# Reading a minibinder interface, mutation by mutation

The target is a bacterial dinitrogenase iron-molybdenum cofactor biosynthesis domain-containing protein.

Target sequence: MALTKFGFIVTGAGLEPAQHRLVMRSGAFEMITIGVEKASQGPVAAKRLVAEGIQLLELCGGFGPIWTAKVIEAIDGKIPVGSVAYGPESIDAMHALFKD

Starting minibinder sequence: SVEEYMKMYREETFDILLNRGRKLRKRRPGLSVEETVDIVASSVKQEALNFAVFEFSMEDARRFMRYVQDLQENEFSEKLLEELEKEN

The predicted pose of the binder on its target:
């Protein structure tokens, strides 16, 4: 009924799903976070998280529409999947963070 | 490379737009087809921008977003409108 097990996949340099995993628990709620280096690793990581019983999956903004869609396909749409989006008020700051 | 992602975007994103449009219209049948196209195109473009900021240099992200805008304006929006009108 209620959300009690939630998953998150983040992308970042050097992240490896077997090694970079975090779990947050309160007794009534659990969030499992897995790190991957590239969004293309998301489909496999998502299948693993679904097998672990997560009810909702969120993806960092590094996935974009294509890899988000591929994650959904990989799990056959079994649970809701969404990705982080930033509004226009934050886009310039994000560009500054990743400048050449 | 940004060129490889542009190719993937052109090849794969129309189906994403169409699938989202079909689902949005099922959930909100009172939307016009034109409203549906606007909502779906805007949301996918925003997600693409977020990806590009994470993956590309500022120069390449700007090139990519110009490519996305041109593709939507010149091809995808009209094509999506036509496909959803068939099902309306």
């Amino acid at each position: 009924m209620a959300l009690t097990k939630f998953g998150f996949i983040v992308t970042g340099a050097g992240l490896e799903p077997a090694q970079h995993r975090l779990v947050m628990r309160s007794g009534a709620f659990e969030m499992i976070t897995i790190g991957v280096e590239k969004a293309s690793q998301g489909p496999v990581a998502a299948k693993r998280l679904v097998a672990e019983g997560i009810q909702l999956l969120e993806l960092c903004g590094g996935f974009g529409p294509i890899w988000t869609a591929k994650v959904i396909e990989a799990i056959d749409g079994k649970i809701p999947v969404g990705s982080v989006a930033y509004g226009p008020e934050s886009i310039d700051a994000m560009h500054a963070l990743f400048k050449d | 490379s940004v060129e490889e992602y542009m190719k993937m975007y052109r090849e794969e994103t129309f189906d994403i737009l169409l699938n989202r449009g079909r689902k949005l219209r099922k959930r909100r049948p009172g939307l016009s087809v034109e409203e549906t196209v606007d909502i779906v195109a805007s949301s996918v473009k925003q997600e693409a921008l977020n990806f590009a900021v994470f993956e590309f240099s500022m120069e390449d992200a700007r090139r990519f977003m110009r490519y996305v805008q041109d593709l939507q304006e010149n091809e995808f929006s009209e094509k999506l409108l036509e496909e959803l009108e068939k099902e309306n």

All structures and outcomes here are computed predictions rather than measurements, and real binding may differ.

## The second helix and the target's loops

Q: The first round mutates the starting binder, our reference until a better design replaces it. Binder N50 grazes target G61, V84, A85, Y86 and I91, while binder F54 rests against target G61, G62 and F98. What do N50D and F54E do?

A: They bring a large predicted loss, and the binder can no longer be placed reliably. Two carboxylates probably pay heavily to shed water beside backbone and nonpolar side chains.

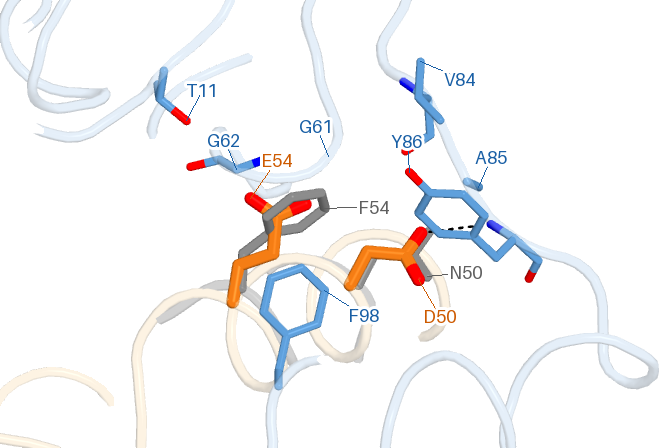
F54E and N50D near target G61, G62, Y86 and F98, with old side chains gray, new ones orange and target residues blue. Here and below, any dashes link polar atoms that lie close in one sampled model; the text goes by what most predictions agree on, which may be fewer bonds.

Q: Binder A48 lies against target P65, and binder N50 brushes the target loop around Y86. How do A48G and N50H fare?

A: Predicted affinity is far lower, with no dependable binding arrangement. Glycine may loosen the second helix, and histidine may crowd the loop.

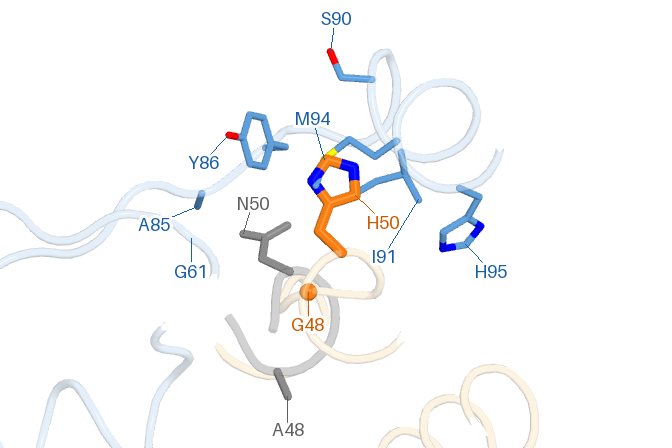
N50H and A48G overlaid on the earlier pose, near target G61, A85, Y86 and I91.

## The first two helices and target G62 to K70

Q: In the binder's first helix, E12 forms a salt bridge with target K70. In its second, E47 touches target P65. What follows from E12P and E47L?

A: The pair is computed to be strongly unfavorable, leaving the binder's position uncertain. Proline cannot form the salt bridge and tends to break helices, although leucine may also contribute.

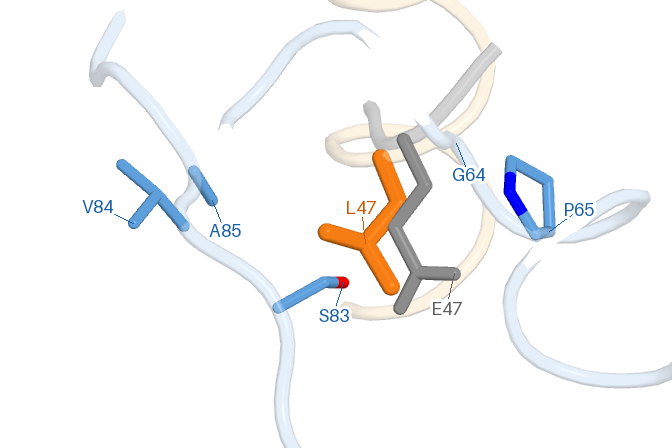
E47L beside target G64, P65 and V84.

Q: Binder E12 pairs with target K70, and binder F51 covers the target's G62, F63 and G64 loop. What about E12M with F51R?

A: This is predicted to destabilize the complex greatly, and no trustworthy pose emerges. Plausibly, it suffers from losing both a charge pair and a flat ring suited to exposed glycine backbone.

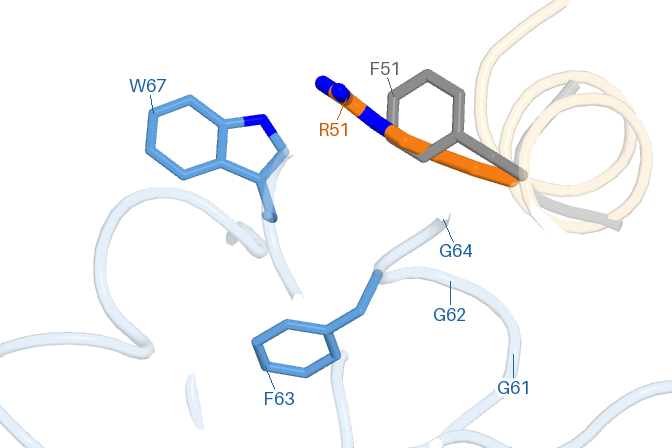
F51R superimposed on the earlier pose, beside target G62, F63, G64 and W67.

Q: Binder Y5 leans on target I66, near the bridge from binder E12 to target K70. What happens with Y5W and E12Q?

A: Predicted affinity is lower, and the new contacts cannot be read with confidence. Glutamine keeps glutamate's shape without its charge, so the charge may matter, but tryptophan's bulk could also be responsible.

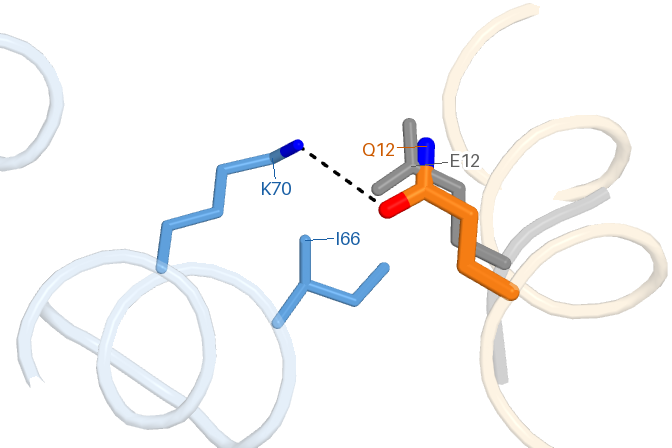
E12Q with target I66 and K70.

## The target's H95 helix and glycine-rich loop

Q: On the binder's second helix, L49 touches target I91, and V53 meets target M94, H95 and F98. How do L49E and V53A compare?

A: They yield a predicted gain, and both enter the reference. Binder E49 still touches target I91, and binder A53 keeps target M94 and H95. Binder N50 now rests on target Y86 and hydrogen-bonds to its backbone, while binder M58 leaves target K99. The smaller alanine may let the helix settle closer, though neither mutation is tested alone.

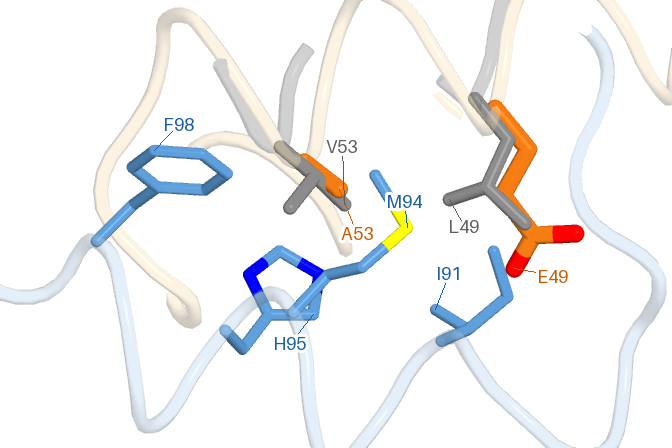
V53A and L49E facing target I91, M94, H95 and F98.

Q: Binder F51 now contacts target G62, F63, G64 and W67. M58, in the binder's third helix, touches target H95. What do F51Y and M58R change?

A: Together they are predicted to boost binding, and both are carried forward. The tyrosine keeps the loop contacts but not target W67. The arginine retains target H95 and hydrogen-bonds to the backbone of target D92, a possible source of the improvement.

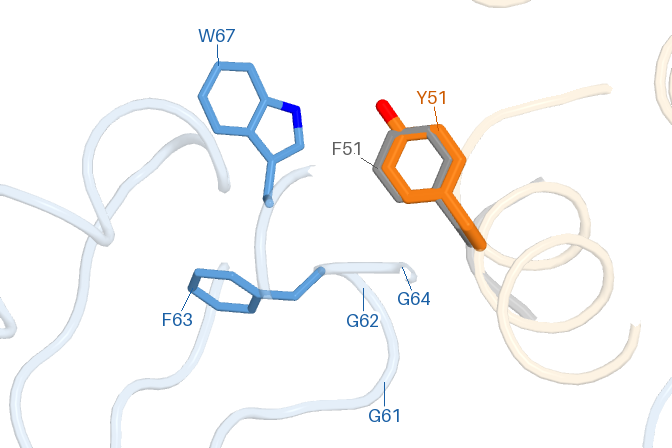
F51Y against target G62, F63, G64 and W67.

Q: Binder A48 sits on target P65, and binder Y51 spans target G62 to G64. What if A48K accompanies the reversal Y51F?

A: A large predicted loss follows, without a reliable pose. Earlier references accommodate phenylalanine here, so suspicion falls mainly on the charged lysine beside a nonpolar proline.

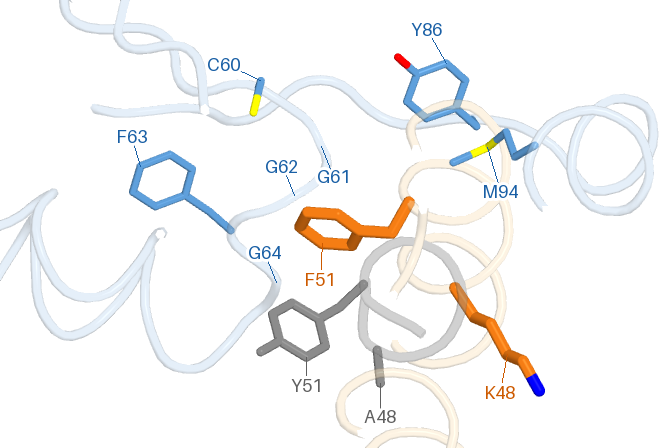
Y51F and A48K laid over the earlier pose, with target G61, G62, F63 and G64.

Q: Binder A53 nestles among target I91, M94 and H95, while binder F54 reaches target G61, G62, Y86, M94 and F98. What comes of A53H and F54Q?

A: They are predicted to diminish binding sharply. The histidine hydrogen-bonds to target H95 and the glutamine to the backbone of target G62, but neither touches target M94, and binder E49 loses target I91. The new hydrogen bonds apparently cannot repay the lost nonpolar packing.

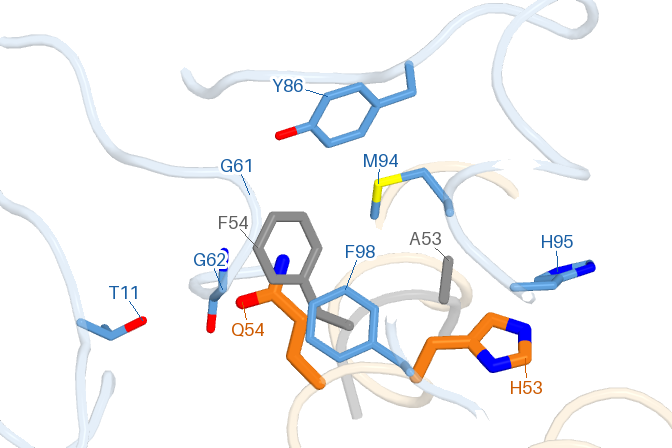
F54Q and A53H among target G62, M94, H95 and F98.

Q: R20, on the binder's first helix, only skims target P65, whereas binder F54 links the target's glycine-rich loop to its Y86, M94 and F98. How do R20F and F54H perform?

A: Predicted affinity is much lower. Binder F20 finds no lasting contact, and binder H54 keeps target G61, G62 and F98 but misses Y86 and M94. Binder N50 gains target A85, and binder R58 forms a salt bridge with target D92. Even so, a smaller, more polar ring seems a poor substitute for phenylalanine.

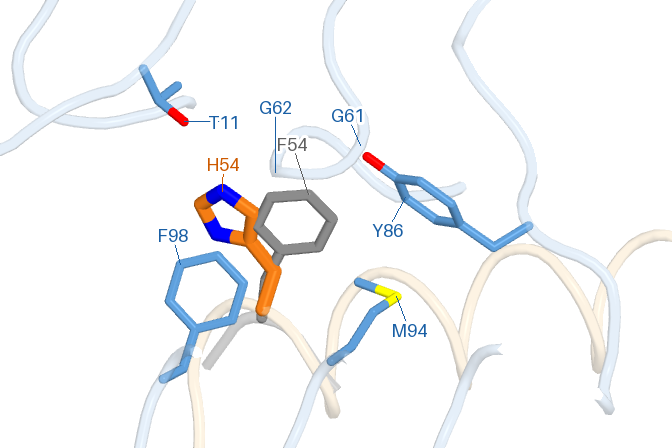
F54H near target G61, G62, Y86, M94 and F98.

## Target P65, I66 and the surrounding surface

Q: Binder Y5 contacts target I66, and binder E47 contacts target P65. What is the effect of Y5N with E47N?

A: The combination is computed to be highly unfavorable. Binder N47 still meets the proline, but binder N5 makes no consistent contact. Removing aromatic cover from target I66 is one likely cost.

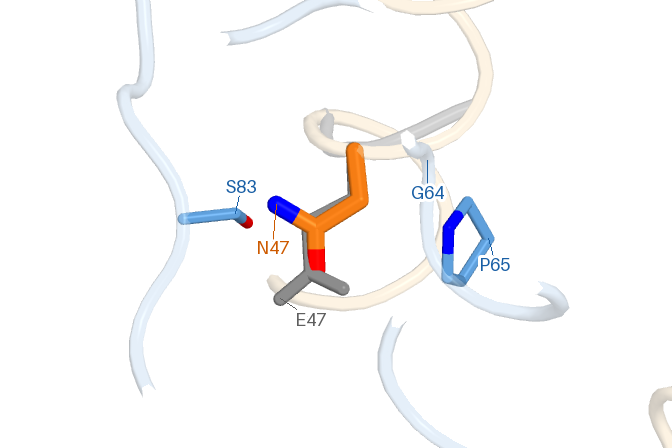
E47N next to target G64, P65 and S83.

Q: Binder Y51 lies along target G62 to G64, and binder F54 meets target G61, G62, Y86, M94 and F98. Where do Y51W and F54M lead?

A: They lead to a predicted loss. The tryptophan hydrogen-bonds to the backbone of target G62 and trades target F63 for I66, while the methionine keeps target G61, M94 and F98. Binder R58 bridges to target D92, but binder Y5 and Y9 lose target I66, and binder A48 loses target P65. The larger ring may displace its neighbors.

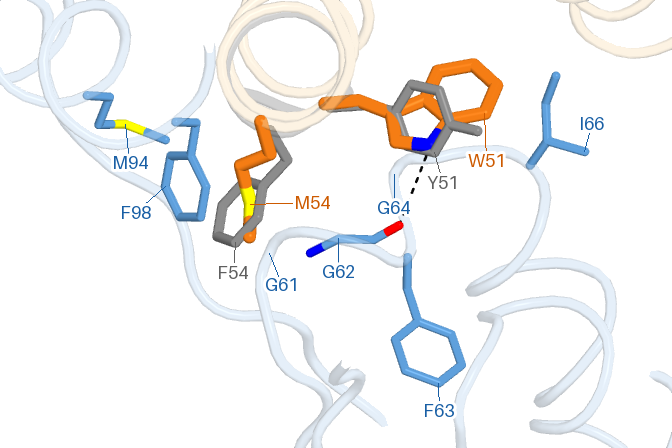
F54M and Y51W with target G62, I66, M94 and F98.

Q: Binder A48 touches target P65, and binder A53 touches target I91, M94 and H95. How does the complex respond to A48Y and A53N?

A: The mutations are predicted to destabilize it. The tyrosine reaches target P65 and I66, binder Y51 gains target P65, and binder R58 pairs with target D92. However, the asparagine keeps only target I91, binder V44 and E47 leave target P65, and binder Y9 leaves target I66. The lost packing may outweigh the additions.

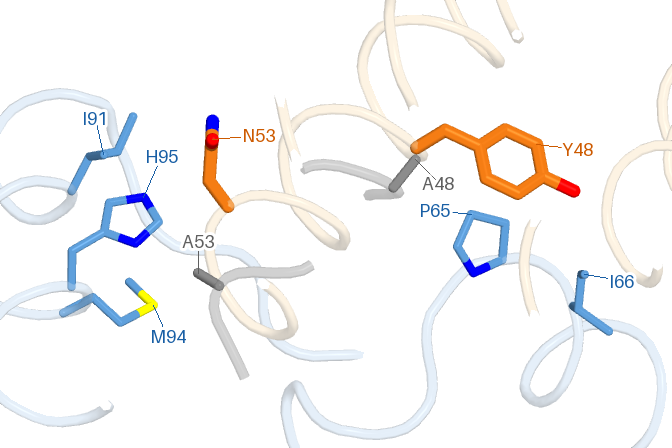
A53N and A48Y alongside target P65, I66, I91, M94 and H95.

## The flanks and center of the interface

Q: The backbone of binder loop residue F56 hydrogen-bonds to target H95. Binder R58 touches that histidine and bonds to the backbone of target D92. What results from F56R and R58L?

A: The predicted loss is large, and the binder's placement becomes unclear. Leucine cannot supply arginine's side-chain hydrogen bond, and replacing the phenylalanine may reshape the loop.

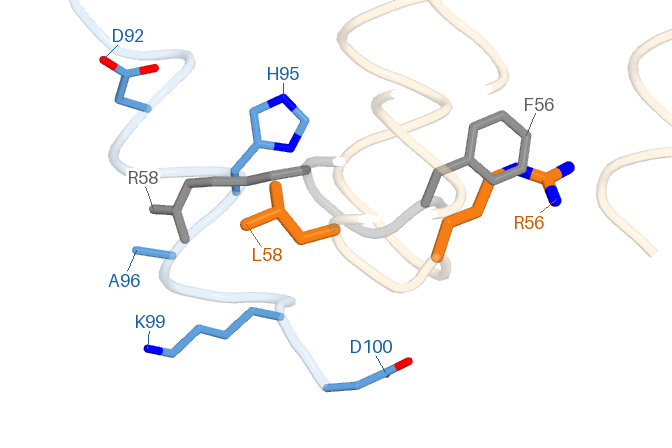
R58L and F56R near target D92, H95 and K99.

Q: I16, on the binder's first helix, fits against target I66 and A69, while binder E47 meets target P65. What do I16L and E47I bring?

A: They are predicted to diminish binding greatly. The leucine shifts to target P65, and the new isoleucine touches target G64 and P65. Side-chain branching may matter at binder position 16, or losing the glutamate may be costly. These contacts do not settle which.

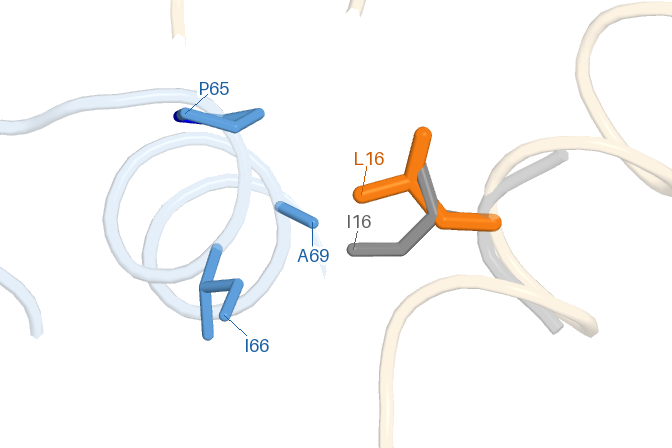
I16L beside target P65, I66 and A69.

Q: Binder A53 faces target I91, M94 and H95, and the backbone of binder F56 bonds to that histidine. How do A53Q and F56L turn out?

A: Predicted affinity is far lower, with no well-defined arrangement. Glutamine may be too long or polar for its site, and leucine may support the loop less well.

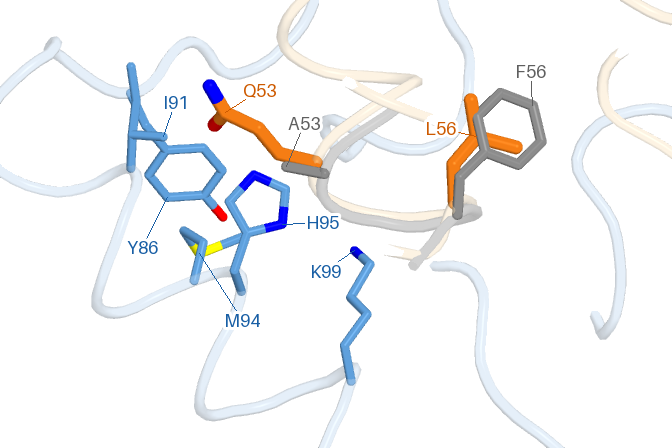
A53Q and F56L near target I91, M94, H95 and K99.

Q: Binder A48 rests on target P65, while binder N50 touches target Y86 and hydrogen-bonds to its backbone. What happens with A48F and N50S?

A: The pair is computed to be favorable and joins the reference. The phenylalanine covers target P65 and I66, while the serine keeps the hydrogen bond and adds target A85. Binder Q46 gains target P88, and binder R58 forms a salt bridge with target D92, although binder Y9 and V44 lose target I66 and P65, respectively. Broader nonpolar cover and a compact hydrogen-bonding group may both help.

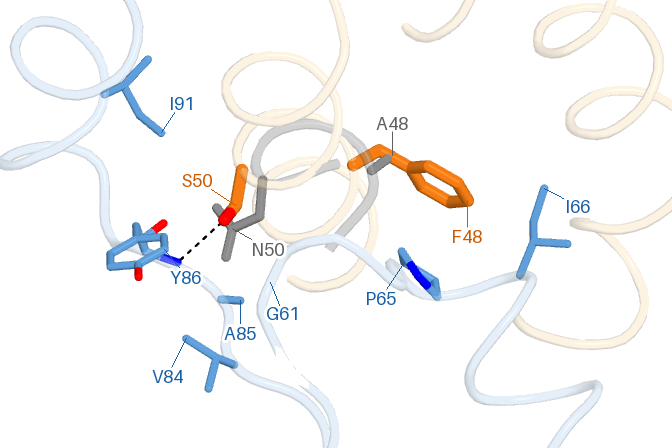
N50S and A48F with target P65, I66, A85 and Y86.

## The whole interface

The best design carries A48F, L49E, N50S, F51Y, V53A and M58R. Its predicted affinity is far higher than the starting binder's, and its interface is modelled with confidence.

Final sequence: SVEEYMKMYREETFDILLNRGRKLRKRRPGLSVEETVDIVASSVKQEFESYAAFEFSREDARRFMRYVQDLQENEFSEKLLEELEKEN

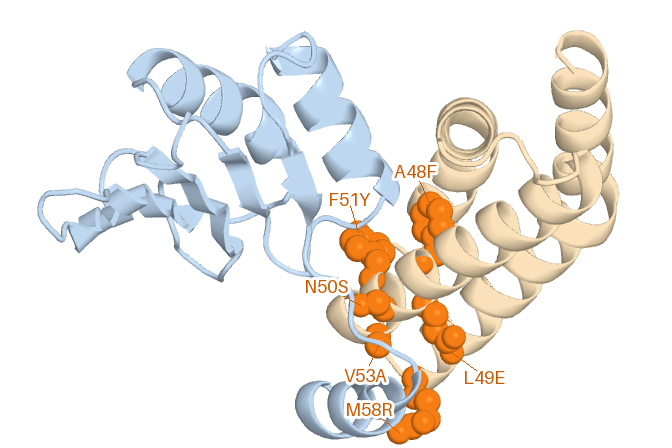
The final complex, with the target pale blue, the binder pale orange and side chains that differ from the start as orange spheres.

Every round pairs two mutations, so preferences at single positions remain inferences. The predictions favor aromatic rings at binder positions 51 and 54, lying on the target's glycine-rich loop, with binder F54 also reaching target M94. Nearby they favor small binder residues: serine at 50 to bond with the backbone of target Y86, and alanine at 53 against target I91, M94 and H95.

Target P65 and I66 appear to want nonpolar cover, supplied by binder Y5, M8, I16 and F48. At the flanks, the predictions favor complementary charges, with binder E12 opposite target K70 and binder R58 opposite target D92. Binder glutamates at 47 and 49 are accommodated against target P65 and I91.

In the binder, the predictions argue against polar replacements for F54, larger polar residues at 53, glycine or lysine at 48, proline in the first helix, and replacing E12, E47 or F56. They favor new hydrogen bonds where the central nonpolar packing survives.